# A nanobody against phosphoribosylglycinamide formyltransferase

The target, phosphoribosylglycinamide formyltransferase: MPRPIKLAVLISGGGTTLKNLIDKIDAGQLNAQIVVVISNTPHAKGLRFAEEAGIEHHVLDWNRYESPEKFSQDVFALCRSKRAKLVVLAGFLKKLVIPNDFFGRVVNIHPALIPAFCGKGFYGRHVHEAVLKYGAKLSGCTVHFADNEYDHGPIILQKVVPVLDDDTPETLAARVFEAECEAYPEAIRLIAENRVEIRGRKVYIHPAESDEEEELP

The starting nanobody: EVQLVESGGGVVQPGRSLRLSCAASGFDIEDYAMHWVRQAPGKGLEWIGNINELGITFYNPSLKSLVTISRDDSTNTLYLQMNSLRAEDTAIYYCAKQNPELDAEDWLERLDYWGKGTLVTVSS

Here is the predicted structure of the unmutated complex.
């Protein structure tokens, strides 16, 4: 069995995405180790999931930093010190300034089909409210590399769900979240399996069987 | 001591394939971003791409050459597979290690150790 990929998981709130990752790892469905959980606030209820699972967790309080740059320096220093290979944003709502050694090493999941219903102000319930108000018939989630702009980096994968005529924001959010619970572990697995290639803005996913050694001239 | 040794260069006919190797010692390549760079005769350095600590590959979007970067962590070796070689692929090919402590925008300024290079000549 390959060594598990080391994850740093960043949260701002309830931590349901963190809980899903813990559950998938515990079930043997994701070969990963969460080496640290980092919250930007002591009030993130999701910290309890790290505590209950015996996972090292820290609060780097956003309100104590003079700038996003200083905050980000401490976040990524902590990730380096824990030897995190991949930084996983899990309901993390604060701006990060990603250093060059972490480009391609920070991922996020957004509860819409980017480029639709994304960007500043589109988070949590607000996304689903916007989808329903517009009358869209499809929604879903997007796993992407994070860059220094909200919801902007190269897309790894997307999962589509239907929007039903009688949906509320709550029923749509639940359906999207079920898709997120499959999408995020899958994207992390693709990365751990060395199947991800980036050319400019495009992400290419190599088939698992095509990674077998090929007799080269 | 950190060392990088490229091999696999030589004279090849157009249209053929070639695989370059870069044997690393003094560090584990799985812990660093590793780069391929080339220099054609009379030209400056051209970044080919890298493979990062996660095994994610990045390629120069302006590069027209058909290349694939890979590594084998068990042998501590970086590879460059080049396919459908053309005369324009004639160059000295270098492997280089990224220093994570160097946070410059220019890729060249982030590279601390280089191999001596291996010459690839595409000629009939």
């Amino acid at each position: 069995m390959p060594r598990p990929i080391k994850l740093a998981v960043l949260i701002s709130g309830g931590g349901t995405t963190l809980k899903n990752l813990i559950d998938k790892i515990d079930a043997g469905q994701l070969n990963a180790q969460i080496v640290v959980v980092i919250s930007n606030t002591p009030h993130a209820k999701g910290l309890r999931f790290a505590e209950e699972a015996g996972i090292e967790h820290h609060v780097l309080d956003w309100n104590r930093y003079e700038s996003p740059e200083k905050f980000s320096q401490d976040v990524f220093a902590l990730c380096r010190s824990k030897r995190a290979k991949l930084v996983v944003l899990a309901g993390f709502l604060k701006k990060l300034v990603i250093p060059n050694d972490f480009f391609g090493r920070v991922v996020n999941i957004h509860p819409a089909l980017i480029p639709a219903f994304c960007g500043k102000g589109f988070y949590g319930r607000h996304v689903h409210e916007a989808v329903l108000k517009y009358g869209a018939k499809l929604s879903g989630c997007t796993v992407h590399f994070a860059d220094n702009e909200y919801d902007h980096g190269p897309i790894i994968l997307q999962k589509v769900v239907p929007v039903l005529d009688d949906d509320t924001p709550e029923t749509l959010a639940a359906r999207v979240f079920e898709a997120e619970c499959e999408a995020y572990p899958e994207a992390i697995r693709l990365i751990a399996e060395n199947r991800v290639e980036i050319r400019g803005r495009k992400v290419y996913i190599h088939p698992a069987e095509s990674d077998e050694e090929e007799e080269l001239p | 001591e950190v060392q990088l040794v490229e091999s696999g260069g030589g004279v090849v006919q157009p249209g053929r394939s070639l695989r370059l190797s870069c044997a690393a010692s003094g560090f584990d390549i799985e812990d660093y971003a590793m780069h391929w760079v080339r220099q054609a005769p009379g030209k400056g350095l051209e970044w080919i791409g890298n493979i990062n600590e996660l095994g994610i590959t990045f390629y120069n979007p302006s590069l027209k050459s058909l290349v694939t970067i890979s590594r084998d962590d068990s042998t501590n070796t970086l590879y460059l597979q080049m396919n459908s070689l053309r005369a324009e692929d004639t160059a000295i090919y270098y492997c280089a290690k990224q220093n994570p402590e160097l946070d410059a925008e220019d890729w060249l300024e982030r590279l601390d150790y280089w191999g001596k290079g291996t010459l690839v000549t595409v000629s009939s």

The target site includes a strand from Val196 to Arg199, hydrophobic surface around Phe145 and Ile191, a basic patch (Arg3, Arg83, Lys85, Arg105) and a polar corner at Asn100 and Asp101. The binder's CDR2 pairs with the strand and covers the hydrophobic surface, CDR1 meets the basic patch, and CDR3 reaches the corner. Numbering is sequential along each chain and follows no antibody scheme.

All structures and binding effects are computed predictions, not measurements. Each candidate is built from and compared with the reference, the best design so far.

Candidate 1. Carrying Y59Q, the binder is predicted to bind less well than the reference. Binder Tyr59 lies against target Glu197 and Arg199 while its backbone pairs with Ile198. The glutamine version has no reliable pose, so the lost ring is only an inferred cause.

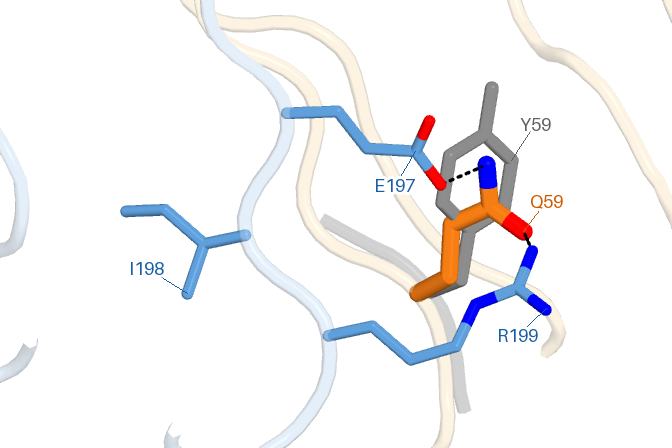
Y59Q beside target Glu197, Ile198 and Arg199, with the old side chain gray, the new one orange and target residues blue. Only one of the repeated predictions is pictured each time, with dashes for its possible hydrogen bonds; the discussion ignores those that don't recur across predictions.

Candidate 2. In the model, E53P+T57K+F58Y+E105Y appears to be neutral. Binder Pro53 gives up a salt bridge to target Arg105, while Lys57 keeps the strand pairing, Tyr58 still meets target Ile198, and Tyr105 makes no lasting contact. The bridge may be worth little, or the effects may cancel. The reference stands.

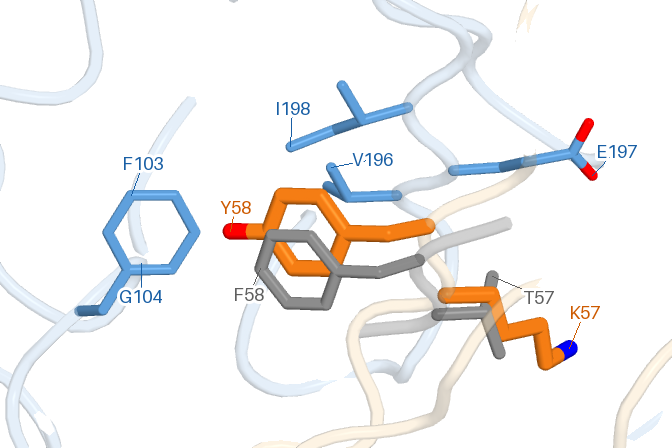
T57K+F58Y near target Phe103, Gly104 and Val196 to Ile198.

Candidate 3. E30Y+N52D+F58W likely makes a far looser binder, by prediction. It removes binder Glu30's salt bridge to target Arg3, adds charge near the target's Phe103 loop and enlarges the ring beside target Ile198. With no dependable pose, no single swap can be blamed.

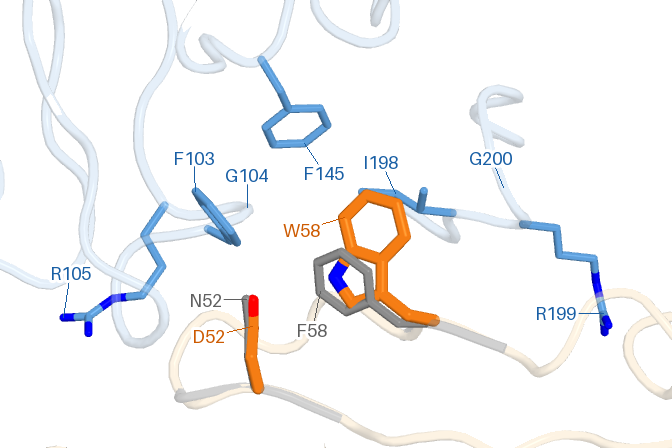
F58W+N52D laid onto the reference pose, near target Phe103 to Arg105, Phe145 and Ile198.

Candidate 4. Given Y59F, predicted binding stays about level. Phenylalanine keeps tyrosine's contacts with target Glu197, Ile198 and Arg199, suggesting that the ring matters and the hydroxyl is dispensable. The reference retains Tyr59.

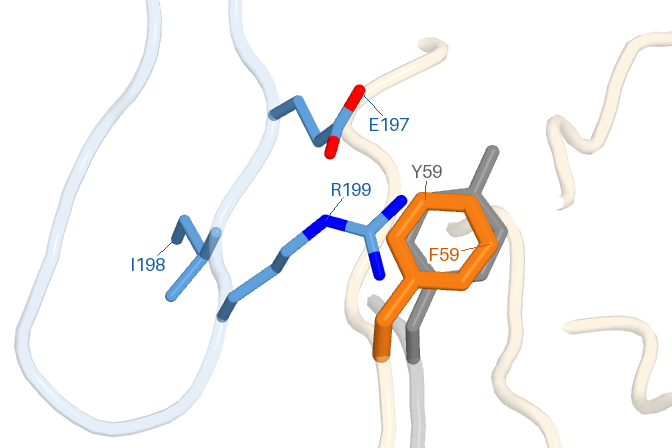
Y59F beside target Glu197, Ile198 and Arg199.

Candidate 5. Y59E is flagged for a possible large loss of predicted affinity. No trustworthy pose emerges. Glutamate removes the ring and would put negative charge near target Glu197, which may explain why it fares worse than glutamine.

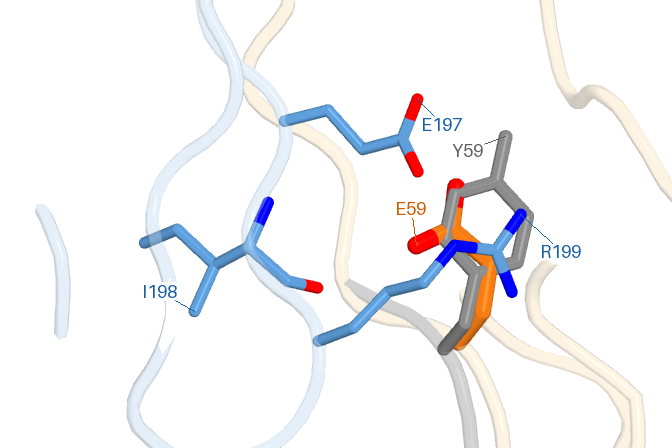
Y59E laid onto the reference pose, beside target Glu197, Ile198 and Arg199.

Candidate 6. As a result of E53Q, predicted affinity increases greatly. Binder residue 53 trades its salt bridge to target Arg105 and its backbone bond to Lys85 for a hydrogen bond to Asp101. Binder Asp31 now bridges to target Arg83, and binder Asn52 bonds to the backbone of target Phe103, though contacts with target Ile191 and Val196 are lost. A neutral amide plausibly suits a spot flanked by both charges. This becomes the reference.

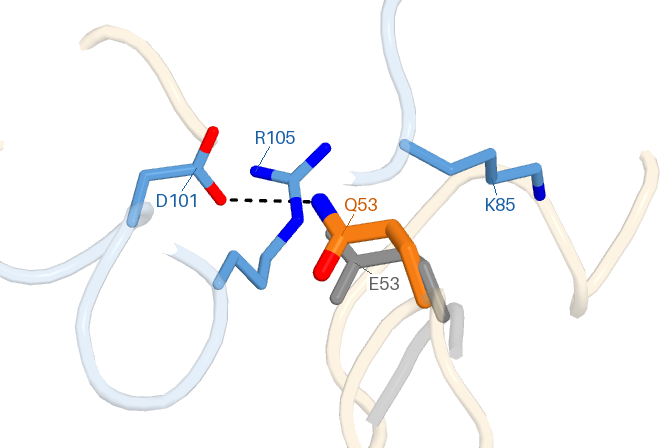
E53Q among target Lys85, Asp101 and Arg105.

Candidate 7. Carrying L54A+G55R+F58I, the binder is improved in predicted binding. Binder Ala54 no longer packs against target Leu86 and Ile191, Arg55 settles against target Asn194, and Ile58 stays on target Ile198. Binder Glu30 and Asp31 gain salt bridges to target Arg83 and Lys85 respectively, while Gln53 loses its bond to target Asp101. Less bulk may let CDR1 sit better on the basic patch. All three swaps carry forward.

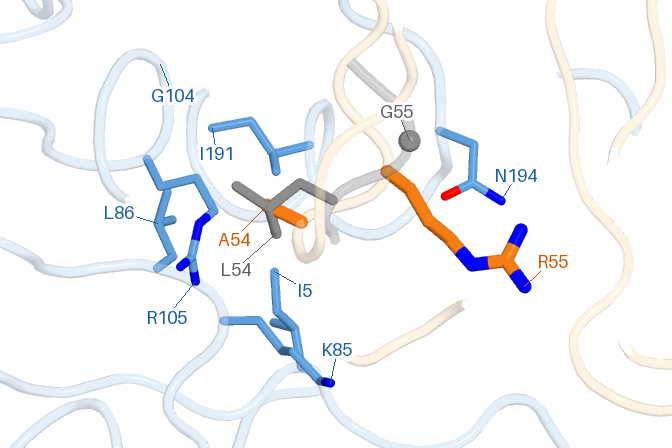
L54A+G55R near target Lys85, Leu86, Arg105, Ile191 and Asn194.

Candidate 8. In the model, D103Q appears to be neutral. Glutamine gains packing against target Pro99 but loses one hydrogen bond to target Asn100, seemingly an even trade. The reference is unchanged.

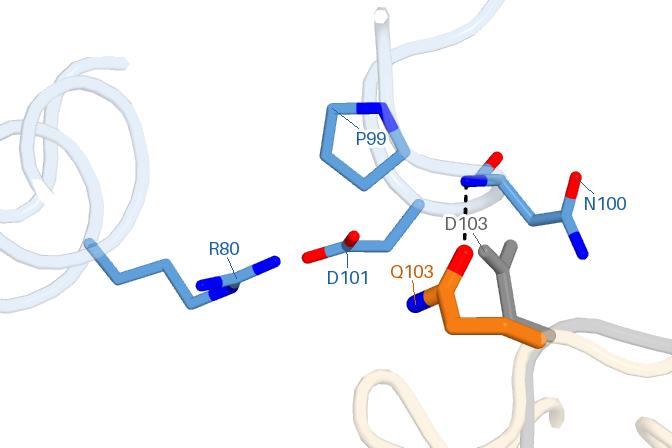
D103Q near target Arg80, Pro99, Asn100 and Asp101.

Candidate 9. I29V+I56V+T57M+D103Q is expected to make a tighter binder. Binder Met57 keeps the backbone pairing and adds packing against target Glu197 and His206. Binder Gln103 now hydrogen-bonds to both target Asn100 and Asp101. Binder Val56 keeps most of isoleucine's hydrophobic contacts, and Val29 has no steady partner. The credit cannot be divided, and all four swaps enter the reference.

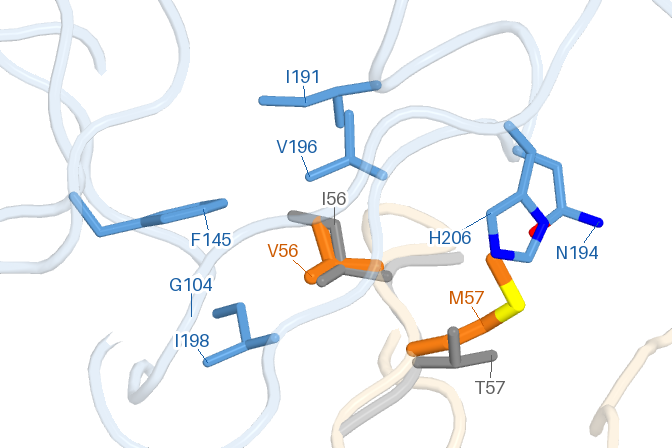
I56V+T57M near target Phe145, Ile191, Val196, Ile198 and His206.

Candidate 10. Given A54L, predicted binding drops sharply. Leucine presses on target Ile5, Lys85, Leu86, Arg105 and Ile191, which alanine only grazes. However, binder Asp31 loses its bridges to target Arg83 and Lys85, and binder Asn52 its bond to target Phe103. Extra local packing seems to cost more valuable polar contacts nearby.

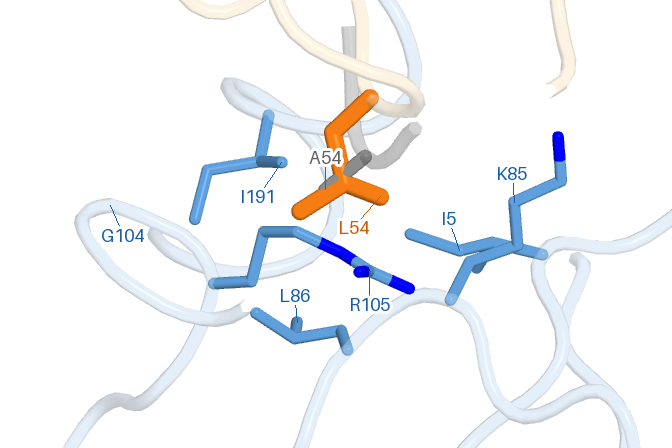
A54L among target Ile5, Lys85, Leu86, Arg105 and Ile191.

Candidate 11. A54F+Y59G+P100H+Q103Y is flagged for a possible large loss of predicted affinity. It adds bulk at binder position 54, removes the ring at 59 and replaces residues facing target Asn100 and Asp101. The first two changes echo earlier losses, but the pose is too uncertain to show a cause.

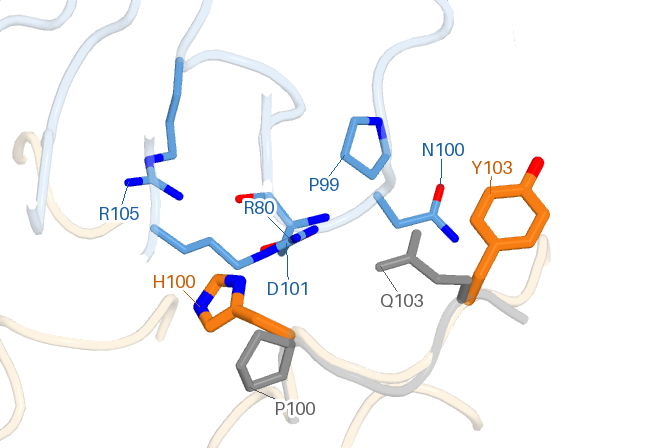
Q103Y+P100H laid onto the reference pose, near target Pro99, Asn100 and Asp101.

Candidate 12. As a result of R55I+M57D+I58V, computed affinity decreases greatly. The replaced side chains rest on target Asn194, Glu197, His206, Phe103 and Ile198, and their successors cannot be placed reliably. Repulsion between binder Asp57 and target Glu197 is one possibility.

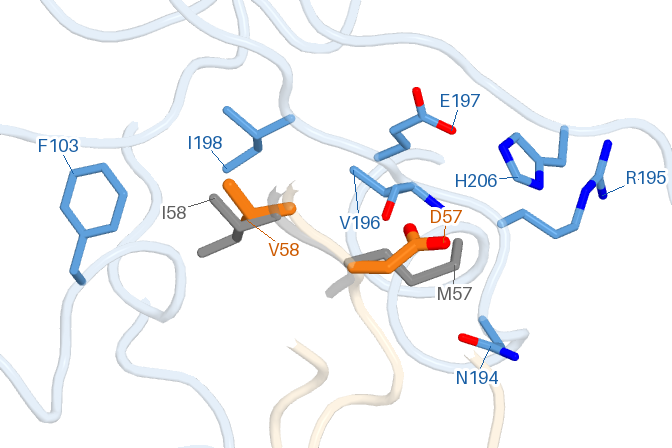
M57D+I58V laid onto the reference pose, near target Phe103, Glu197, Ile198 and His206.

Candidate 13. Carrying I51W, the binder is essentially unchanged in predicted binding. Tryptophan leans on target Asn194, which isoleucine only brushes, but binder Asn52 and Gln103 each lose a hydrogen bond, perhaps offsetting the gain. The swap is not kept.

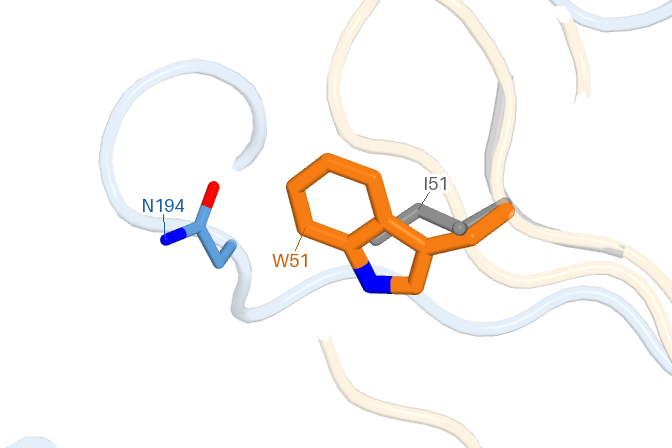
I51W beside target Asn194.

Candidate 14. In the model, M57L+Q98N+Q103S appears to compromise binding. Binder Leu57 loses target His206, Ser103 forfeits the hydrogen bonds to target Asn100 and Asp101, and Asn98 remains peripheral. The shorter side chains at 57 and 103 may lack the necessary reach.

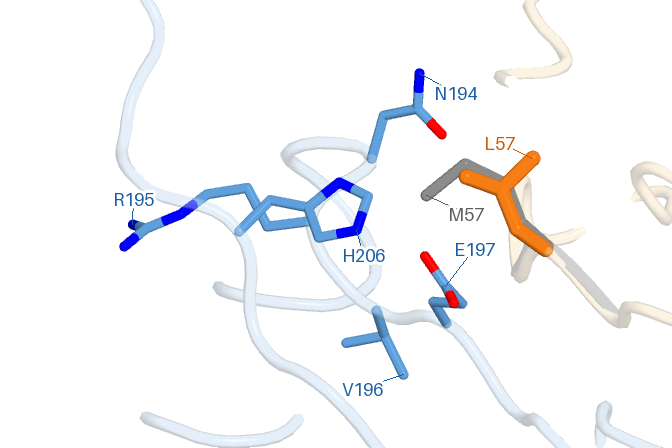
M57L near target Val196, Glu197 and His206.

Candidate 15. Q53M+M57T+I58F+Q103E is expected to make a far looser binder. Binder Met53 and Phe58 preserve their predecessors' packing, but Thr57 loses target Glu197 and His206, and Pro61 loses target Arg199 and Gly200. Binder Glu103 replaces a hydrogen bond to target Asp101 with a close approach of like charges. Lost packing and repulsion may both contribute.

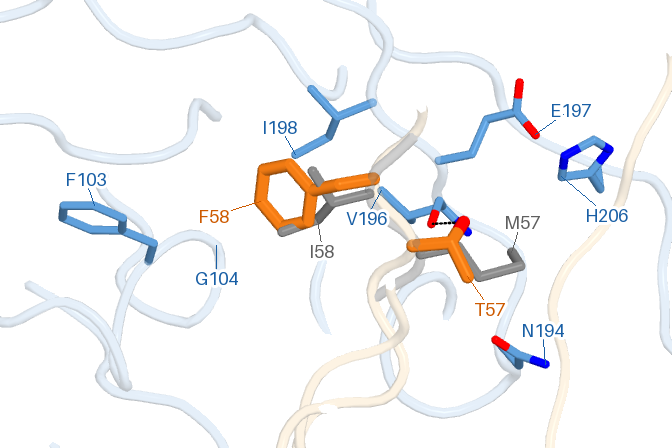
M57T+I58F near target Phe103, Gly104, Val196 to Ile198 and His206.

Candidate 16. Given N52W+Q53Y+Y59Q, predicted binding drops steeply. Binder Asn52 hydrogen-bonds to the backbone of target Phe103 and Gly104, and Gln53 rests on target Arg105. Large rings could crowd that loop, and Y59Q has already fared poorly alone, but no credible pose is available to confirm this.

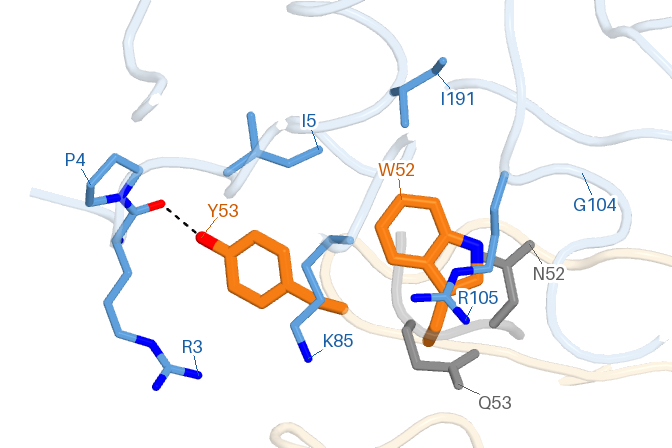
N52W+Q53Y near target Arg3, Ile5, Lys85, Gly104 and Arg105.

Candidate 17. A54L+R55G+M57K+Q103T is flagged for a possible large loss of predicted affinity. With Leu54, binder Asp31 again loses its salt bridges. Binder Gly55 and Thr103 scarcely reach the target, and Lys57 retains only the backbone pairing with target Ile198. Judging by candidate 10, leucine alone might suffice for the loss.

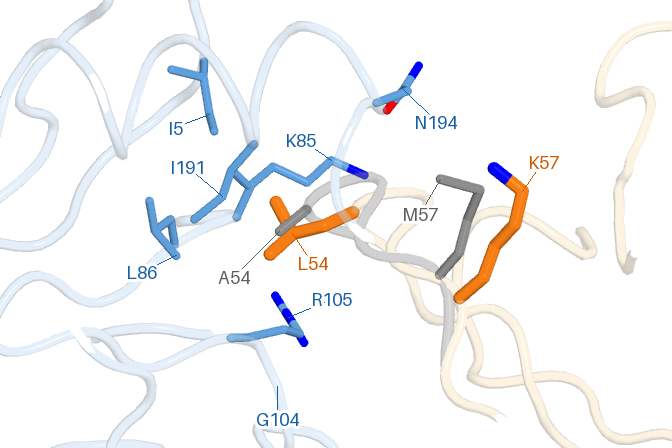
A54L+M57K near target Ile5, Lys85, Leu86, Arg105, Ile191 and Asn194.

The best design overall is candidate 9, which carries I29V+E53Q+L54A+G55R+I56V+T57M+F58I+D103Q. Its interface is modelled with confidence, and it is predicted to bind far better than the start.

Its sequence: EVQLVESGGGVVQPGRSLRLSCAASGFDVEDYAMHWVRQAPGKGLEWIGNINQARVMIYNPSLKSLVTISRDDSTNTLYLQMNSLRAEDTAIYYCAKQNPELQAEDWLERLDYWGKGTLVTVSS

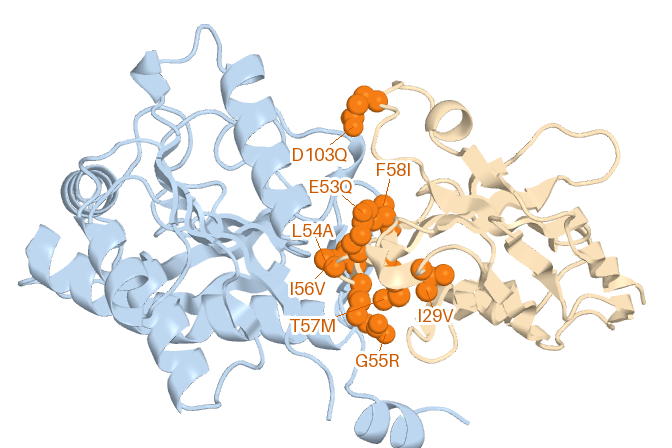
The final complex, with the target pale blue, the binder pale orange and side chains that differ from the start as orange spheres.

The predictions favor a binder whose backbone at 57 and 59 pairs with the target's Val196 to Ile198 strand, with an aromatic ring, tyrosine or phenylalanine, at 59. They favor neutral glutamine over glutamate at 53 and small alanine over leucine at 54. That arrangement seems to let binder Asn52 bond to the target loop while the acidic Glu30 and Asp31 engage the basic patch.

The best design also has arginine at 55, branched hydrophobic residues at 56 and 58, a long methionine at 57 and a hydrogen-bonding glutamine at 103, although these show gains only in combination. The predictions argue against losing the ring at 59 or adding bulk at 54 and, less certainly, against large rings at 52 and 53, aspartate at 57, and serine, threonine or glutamate at 103. Added packing appears worthwhile only when the surrounding polar network survives.